A nanobody against a urease-associated protein

Our target is a urease-associated protein from Alcaligenaceae, possibly just one domain of it: MRKRSWSMALLLSFAACGAQAAASCDDAATQSEINQCAQQAYQAADAELNVAYGKLMARLKDDPQRAEKLRAAQRAWLGFRDAECGFVSAGTAGGTAQPLVTGQCLEQQTRRRVDTLQSYMQCEEGDLSCAVPAQ

Our starting binder is a nanobody, numbered sequentially along its chain: EVQLAESGGGLVEPGGSLRLSCAASGRTFSKLLMGWGRQAPGKQRELVATITSVGDTDYVDSVKGRFTISRDNAKNTVYLQMNSLKPEDTAVYYCNAWDPSDMDDPYDSWGQGTQVTVSS

Predicted complex (target, then binder):
Amino acid sequence: MRKRSWSMALLLSFAACGAQAAASCDDAATQSEINQCAQQAYQAADAELNVAYGKLMARLKDDPQRAEKLRAAQRAWLGFRDAECGFVSAGTAGGTAQPLVTGQCLEQQTRRRVDTLQSYMQCEEGDLSCAVPAQ
Amino acid sequence: EVQLAESGGGLVEPGGSLRLSCAASGRTFSKLLMGWGRQAPGKQRELVATITSVGDTDYVDSVKGRFTISRDNAKNTVYLQMNSLKPEDTAVYYCNAWDPSDMDDPYDSWGQGTQVTVSS
Repeated sequence: MRKRSWSMALLLSFAACGAQAAASCDDAATQSEINQCAQQAYQAADAELNVAYGKLMARLKDDPQRAEKLRAAQRAWLGFRDAECGFVSAGTAGGTAQPLVTGQCLEQQTRRRVDTLQSYMQCEEGDLSCAVPAQ
Repeated sequence: EVQLAESGGGLVEPGGSLRLSCAASGRTFSKLLMGWGRQAPGKQRELVATITSVGDTDYVDSVKGRFTISRDNAKNTVYLQMNSLKPEDTAVYYCNAWDPSDMDDPYDSWGQGTQVTVSS
């Protein structure tokens, strides 16, 4: 498996306190809890992205050329997201708030991409610009 | 990497039914897009049914209404219920799995296959 590694290497993944997030994110008070809640929000957006992308690719199962174009677009977008959020968070490098700024950026970028992918599946009858028609 | 093990193939008369199973391991099953493909003698493999991680299904026209794909995330298993089988359904049936978070080709992970033969 060659997943894109989110090699942010958050020290939180090594500590047992990764399981110690606040009972709800409404109650997050420490920087560690706030950072972890931002990561959870990003992970939720990422799960939505993978559902939307998976639906699109399933619809394209008999159109390999179009499937390849979508895969290329998604790969390029992942590179953009990582670079953009690296830029957005650069001023917090080495600080305890960097995971928060990075996570919020990743979440926002990812939710925008979910909306775009979902729009590819929203086609009116006769729309010649429909990227991925319904099943 | 996903490990896939198919079972349930066999010899059946026309009009009969079979249920194929595919056990998946090595990845978080609940995130996977799953599918079934088949390869008849002398033909290219064709994907005939898919199911997304949230249960959305899709079928090729030749099997619609006769085949049903389903999944059981607790057992890491995907199924293909094949009813009203025809001689044209004779093929090796392969399970397919793909993790949408991986930019690899969605159709590059297949099992070893199980033979389905429909004849009198």

All the structures and effects we discuss come from computation, and none is measured in an experiment.

We begin in the binder's CDR3 with Asp104Glu, which by the model is less likely to bind. The aspartate only grazes the target's Arg2 and Arg71, and with glutamate, one carbon longer, no reliable complex emerges. Such faint contacts do not explain the setback.

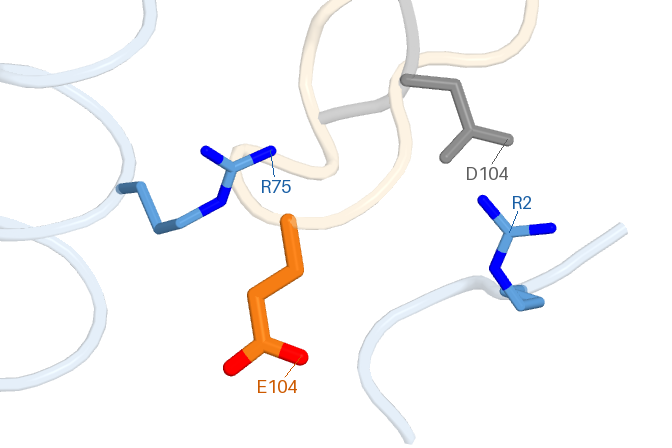
Asp104Glu is overlaid on the earlier pose near Arg2 and Arg75, with the old side chain gray, the new one orange and target residues blue. In every panel, a dashed line is a polar contact in that particular model; the description keeps to bonds found in a majority of the models.

Next we pair Thr50Tyr in CDR2 with Met103Ile in CDR3, and the predicted chance of binding is about unchanged. Where threonine brushes the target's Ala58, tyrosine rests against Ala58 and Lys55. Isoleucine keeps methionine's packing against the target's Tyr53, Gln74, Arg75 and Leu78 and extends it to Arg71. The extra contacts bring no net gain, so the starting sequence remains our working design.

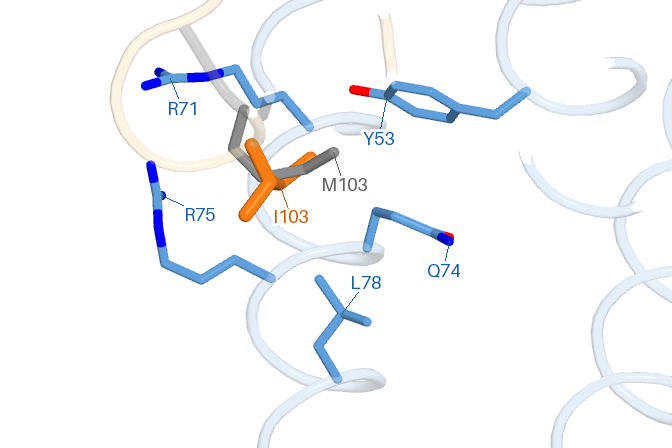
Met103Ile is shown with the target's Tyr53, Arg71, Gln74, Arg75 and Leu78.

With Ser101Ala in CDR3, the model finds binding less likely. Serine hardly reaches the target's Asn50, yet without its hydroxyl the binder has no dependable placement. The contacts leave this unexplained.

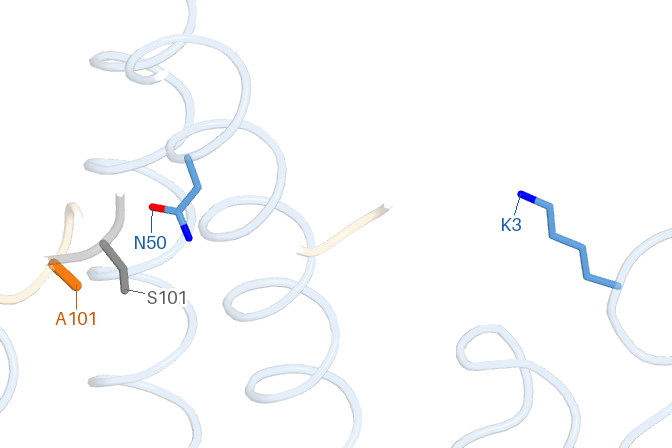
Ser101Ala appears beside the target's Lys3 and Asn50.

In CDR2, Asp56Ser makes the nanobody less likely to bind, by the model. Aspartate forms a salt bridge with the target's Lys55, while the serine variant yields no trustworthy complex. A short, neutral side chain cannot supply that charge pairing, which may help position the loop.

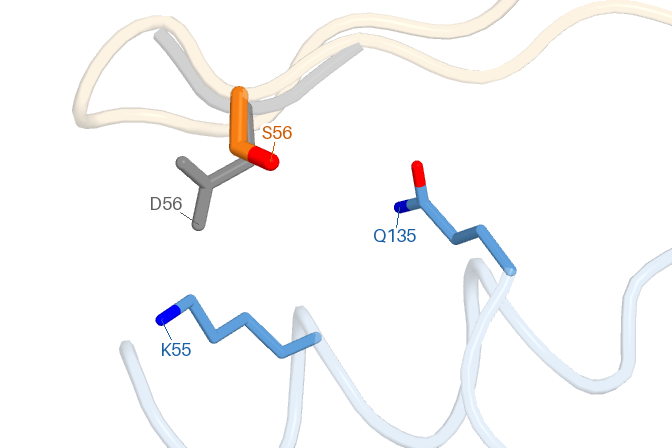
Asp56Ser is overlaid on the earlier pose near the target's Lys55 and Gln135.

Now we combine Leu33Phe in CDR1 with Met103Ile, and the result is far more likely to bind, by the model. Leucine lies against the target's Gly54 alone, whereas phenylalanine also covers Val51 and Lys55. Glycine leaves an open patch on a helix, which plausibly suits a flat ring. Isoleucine again adds packing against the target's Arg71. Neither mutation is tested alone, so they share the credit, and both enter the working design.

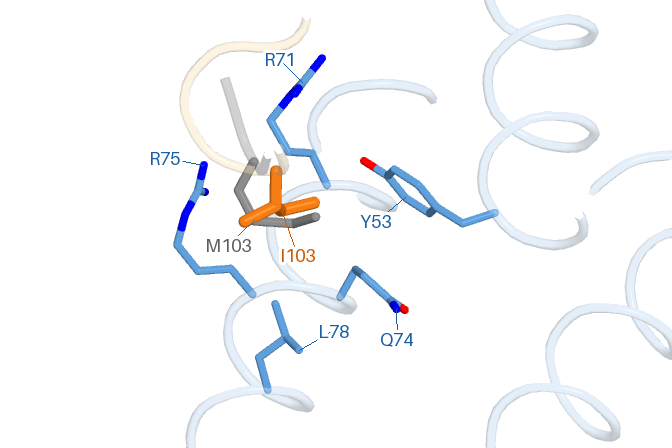
Met103Ile is seen among the target's Tyr53, Arg71, Gln74, Arg75 and Leu78.

On this background we revisit Asp104Glu, and the model rates it less likely to bind. Aspartate now has a salt bridge to the target's Arg75. Glutamate preserves it and adds packing there, but the binder's Ile103 loses a backbone hydrogen bond to the target's Arg71. Perhaps fitting a longer acid to the same partner shifts the loop.

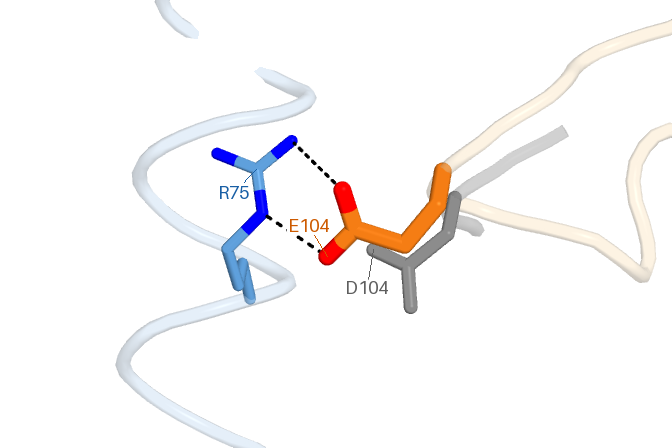
Asp104Glu is drawn with the target's Arg75.

Thr50Tyr, this time by itself, makes binding more likely in the model. The ring again reaches the target's Lys55 and Ala58, apparently filling space that threonine leaves empty. The binder's Trp98 also gains a hydrogen bond to the backbone of the target's Gly54, although the binder's Asp58 gives up a salt bridge to the target's Arg59. We carry Tyr50 forward, noting that a mutation's value can depend on its company.

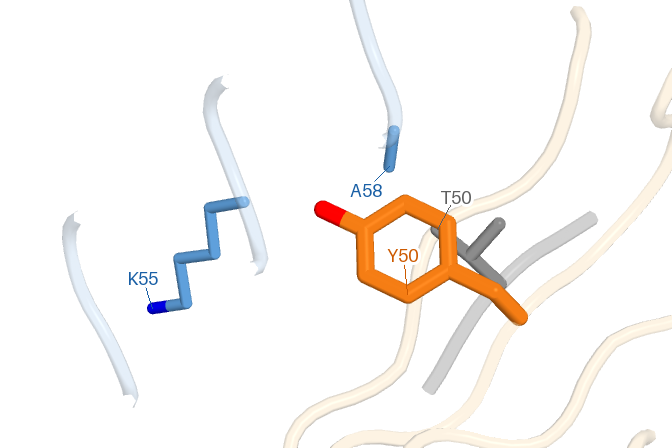
Thr50Tyr is shown against the target's Lys55 and Ala58.

The next step joins Ser101Ala and Asp104Glu, giving a design the model considers far less likely to bind. Alanine still skims the target's Asn50 but no longer Arg2. Glutamate retains the bridge to the target's Arg75 without aspartate's backbone hydrogen bond to Arg71. The binder's Trp98 loses both its bond to Gly54 and its packing on Ala58, suggesting a disturbance that spreads along CDR3.

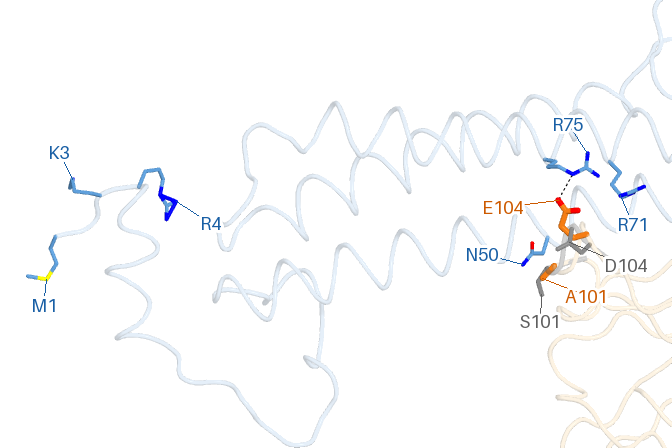
Ser101Ala and Asp104Glu appear with target residues including Asn50, Arg71 and Arg75.

Asp104Glu together with Asp108Gly, also in CDR3, lowers the predicted likelihood of binding. Glutamate again holds the target's Arg75 and misses the bond to Arg71, while position 108 has no lasting contact either way. The binder's Pro106 gains packing on the target's Met57, but its Trp98 and Pro100 lose contacts with Gly54, and its Ile103 with Arg71.

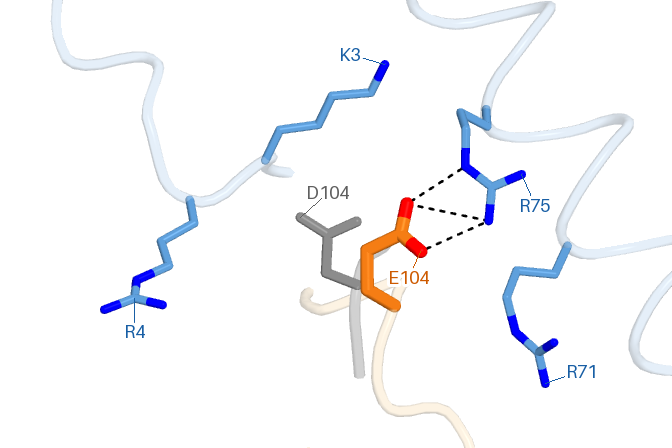
Asp104Glu is shown near the target's Lys3, Arg4, Arg71 and Arg75.

Taken alone, Asp108Gly is also less likely to bind, by the model. Neither residue steadily touches the target, yet the same Trp98 and Pro100 contacts with the target's Gly54 disappear. Glycine frees the backbone, so we may be loosening the loop that presents those residues.

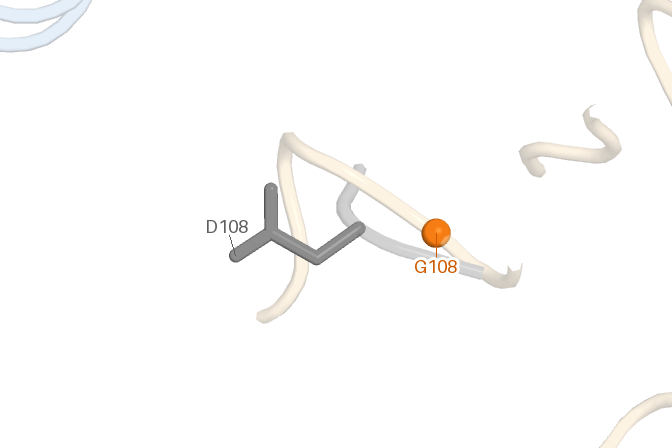
Asp108Gly is shown with the old binder overlaid on the new pose and no target residue close enough to draw.

Back in CDR2, Val54Ile leaves the binder about as likely to bind, by the model. Both branched, hydrophobic side chains lean on the target's Val51, and the extra carbon finds no new partner. We keep valine.

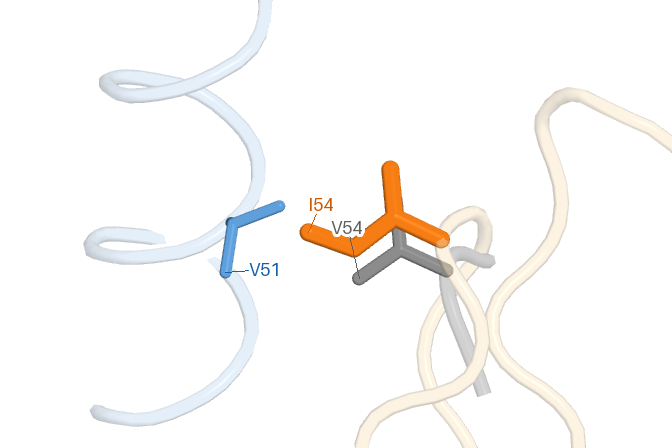
Val54Ile sits beside the target's Val51.

For Phe33Pro with Asp105Leu in CDR3, the model's verdict is far less likely to bind. We give up the ring covering the target's Val51, Gly54 and Lys55, along with an aspartate that just reaches Arg71, and no convincing complex remains. Proline is small and constrains the backbone, making it a natural suspect, but this step cannot separate the two mutations.

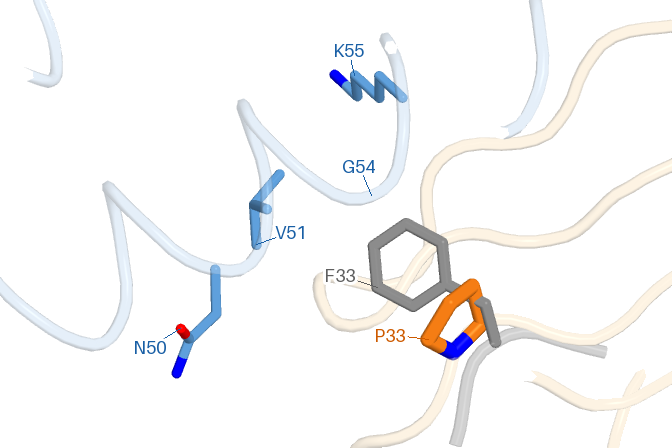
Phe33Pro is overlaid on the earlier pose by the target's Asn50, Val51, Gly54 and Lys55.

Asp104Tyr makes little difference to how likely the model finds binding. The salt bridge to the target's Arg75 and the backbone bond to Arg71 both go, as does the packing of the binder's Ile103 on Arg71. In exchange, tyrosine lies against Arg75 and Leu78. Packing seems able to replace charge here, so the trouble with glutamate cannot simply be size. Aspartate stays.

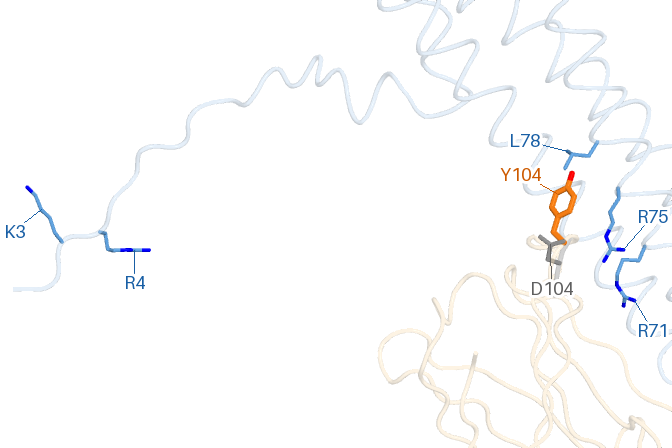
Asp104Tyr is drawn with target residues including Arg71, Arg75 and Leu78.

Next door, Ile103Tyr is predicted to be about as likely to bind as the working design. Tyrosine keeps the packing on the target's Tyr53, Gln74 and Arg75, drops that on Lys3, Arg71 and Leu78, and hydrogen bonds to Gln74 and, through the backbone, to Arg71. The binder's Leu47 and Asp108 pick up contacts with the target's Ala58 and Lys61, respectively. It looks like an even trade, and we retain isoleucine.

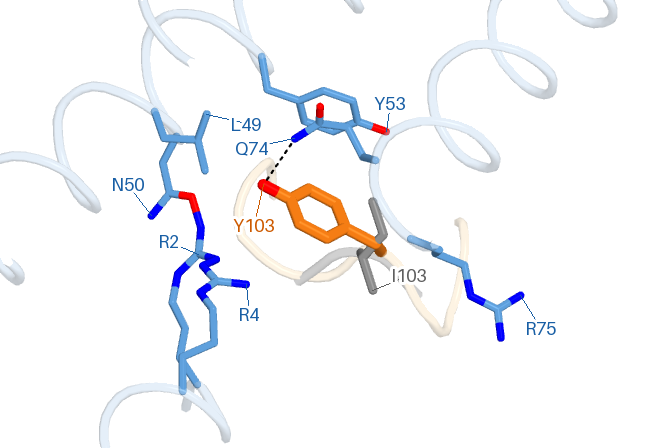
Ile103Tyr appears with target residues including Tyr53, Gln74 and Arg75.

At the base of CDR3, Asn96Tyr gives a nanobody that is less likely to bind, by the model. Like asparagine, tyrosine hydrogen bonds to the target's Lys61, and it packs there too. But the binder's Trp98 loses its bond to the target's Gly54, perhaps displaced by the bulky ring.

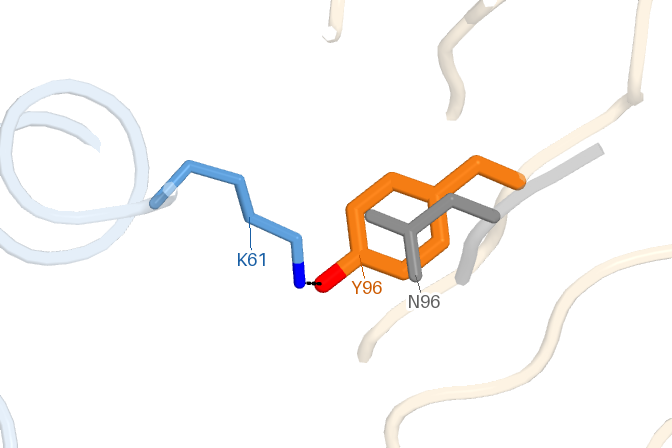
Asn96Tyr is shown with the target's Lys61.

The model also judges Asn96Ile less likely to bind. Isoleucine cannot accept a hydrogen bond from the target's Lys61 and makes no stable contact in its place. Together, these two steps suggest that the position needs to be both compact and polar.

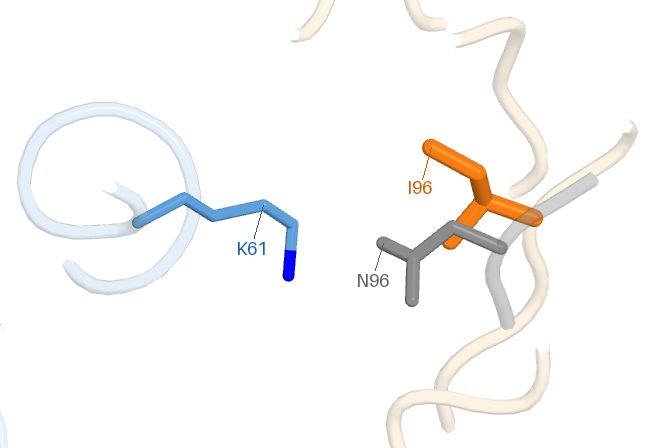
Asn96Ile is drawn near the target's Lys61.

We then pair Ile103Leu with Tyr107Phe, both in CDR3, and predicted binding becomes less likely. Leucine has a backbone bond to the target's Arg71 but loses packing on Lys3, Arg71 and Leu78. Tyrosine at 107 rests on the target's Met57 and Lys61, whereas phenylalanine only brushes Lys61. Trp98's bond to the target's Gly54 goes again. Either mutation could be responsible.

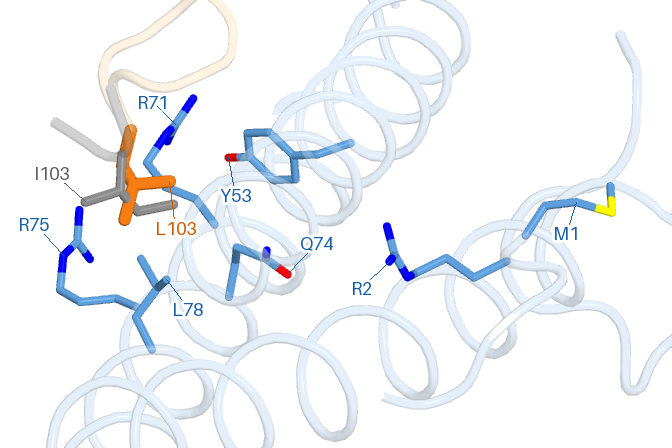
Ile103Leu is shown with target residues including Tyr53, Arg71, Gln74, Arg75 and Leu78.

With Asp102Ser in CDR3, the likelihood of binding hardly moves in the model. Serine gives up aspartate's packing and salt bridge with the target's Arg2, while the binder's Pro100 gains contact with the target's Tyr53. A bridge to a possibly mobile chain end may be worth little. We leave aspartate in place.

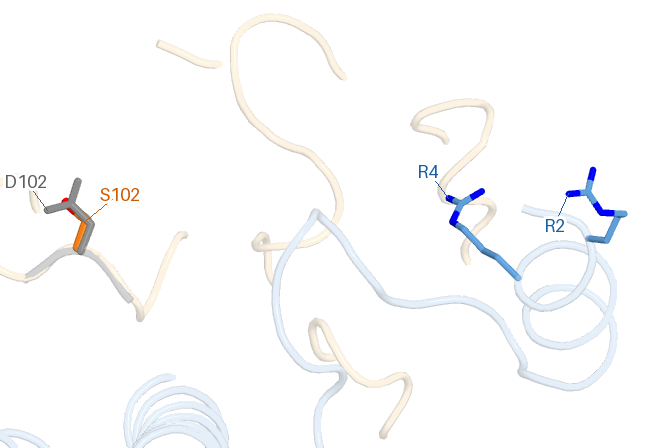
Asp102Ser appears near the target's Arg2 and Arg4.

Our best design therefore carries Leu33Phe, Thr50Tyr and Met103Ile. By the model it is far more likely to bind than the starting nanobody, with moderate confidence in the interface.

Here is its sequence: EVQLAESGGGLVEPGGSLRLSCAASGRTFSKLFMGWGRQAPGKQRELVAYITSVGDTDYVDSVKGRFTISRDNAKNTVYLQMNSLKPEDTAVYYCNAWDPSDIDDPYDSWGQGTQVTVSS

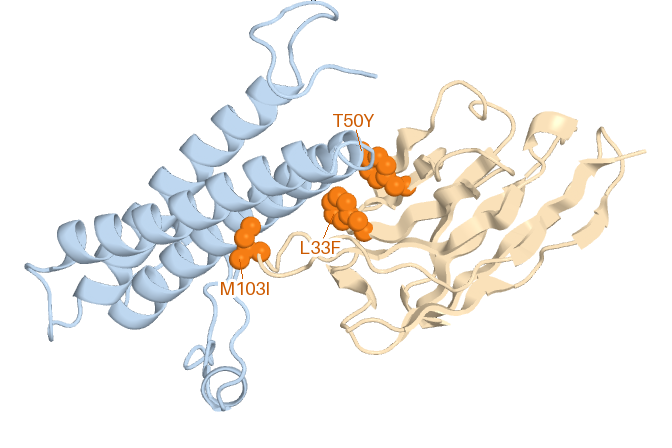
The whole final complex shows the target in pale blue, the binder in pale orange and the mutated side chains as orange spheres.

So what does this target want? The predictions favor aromatic rings at binder positions 33 and 50, covering the target's helical face at Val51, Gly54, Lys55 and Ala58. They favor a substantial packing residue at 103, with isoleucine and tyrosine doing equally well against the target's Tyr53, Gln74 and Arg75. Around these, they favor the binder's Asp56 paired with the target's Lys55, a small polar Asn96 and the ring of Tyr107 at Lys61, and valine or isoleucine at 54 against Val51. Position 104 accepts aspartate or tyrosine, and the charge at 102 appears dispensable.

The predictions also favor a CDR3 that keeps Trp98 bonded to the backbone of the target's Gly54, since every variant that loses this bond fares worse. They argue against glutamate at 104, alanine at 101, glycine at 108, serine at 56, and tyrosine or isoleucine at 96, and, less certainly, against proline at 33. Above all, they favor covering the helical surface while preserving the shape of CDR3, including residues that scarcely touch the target.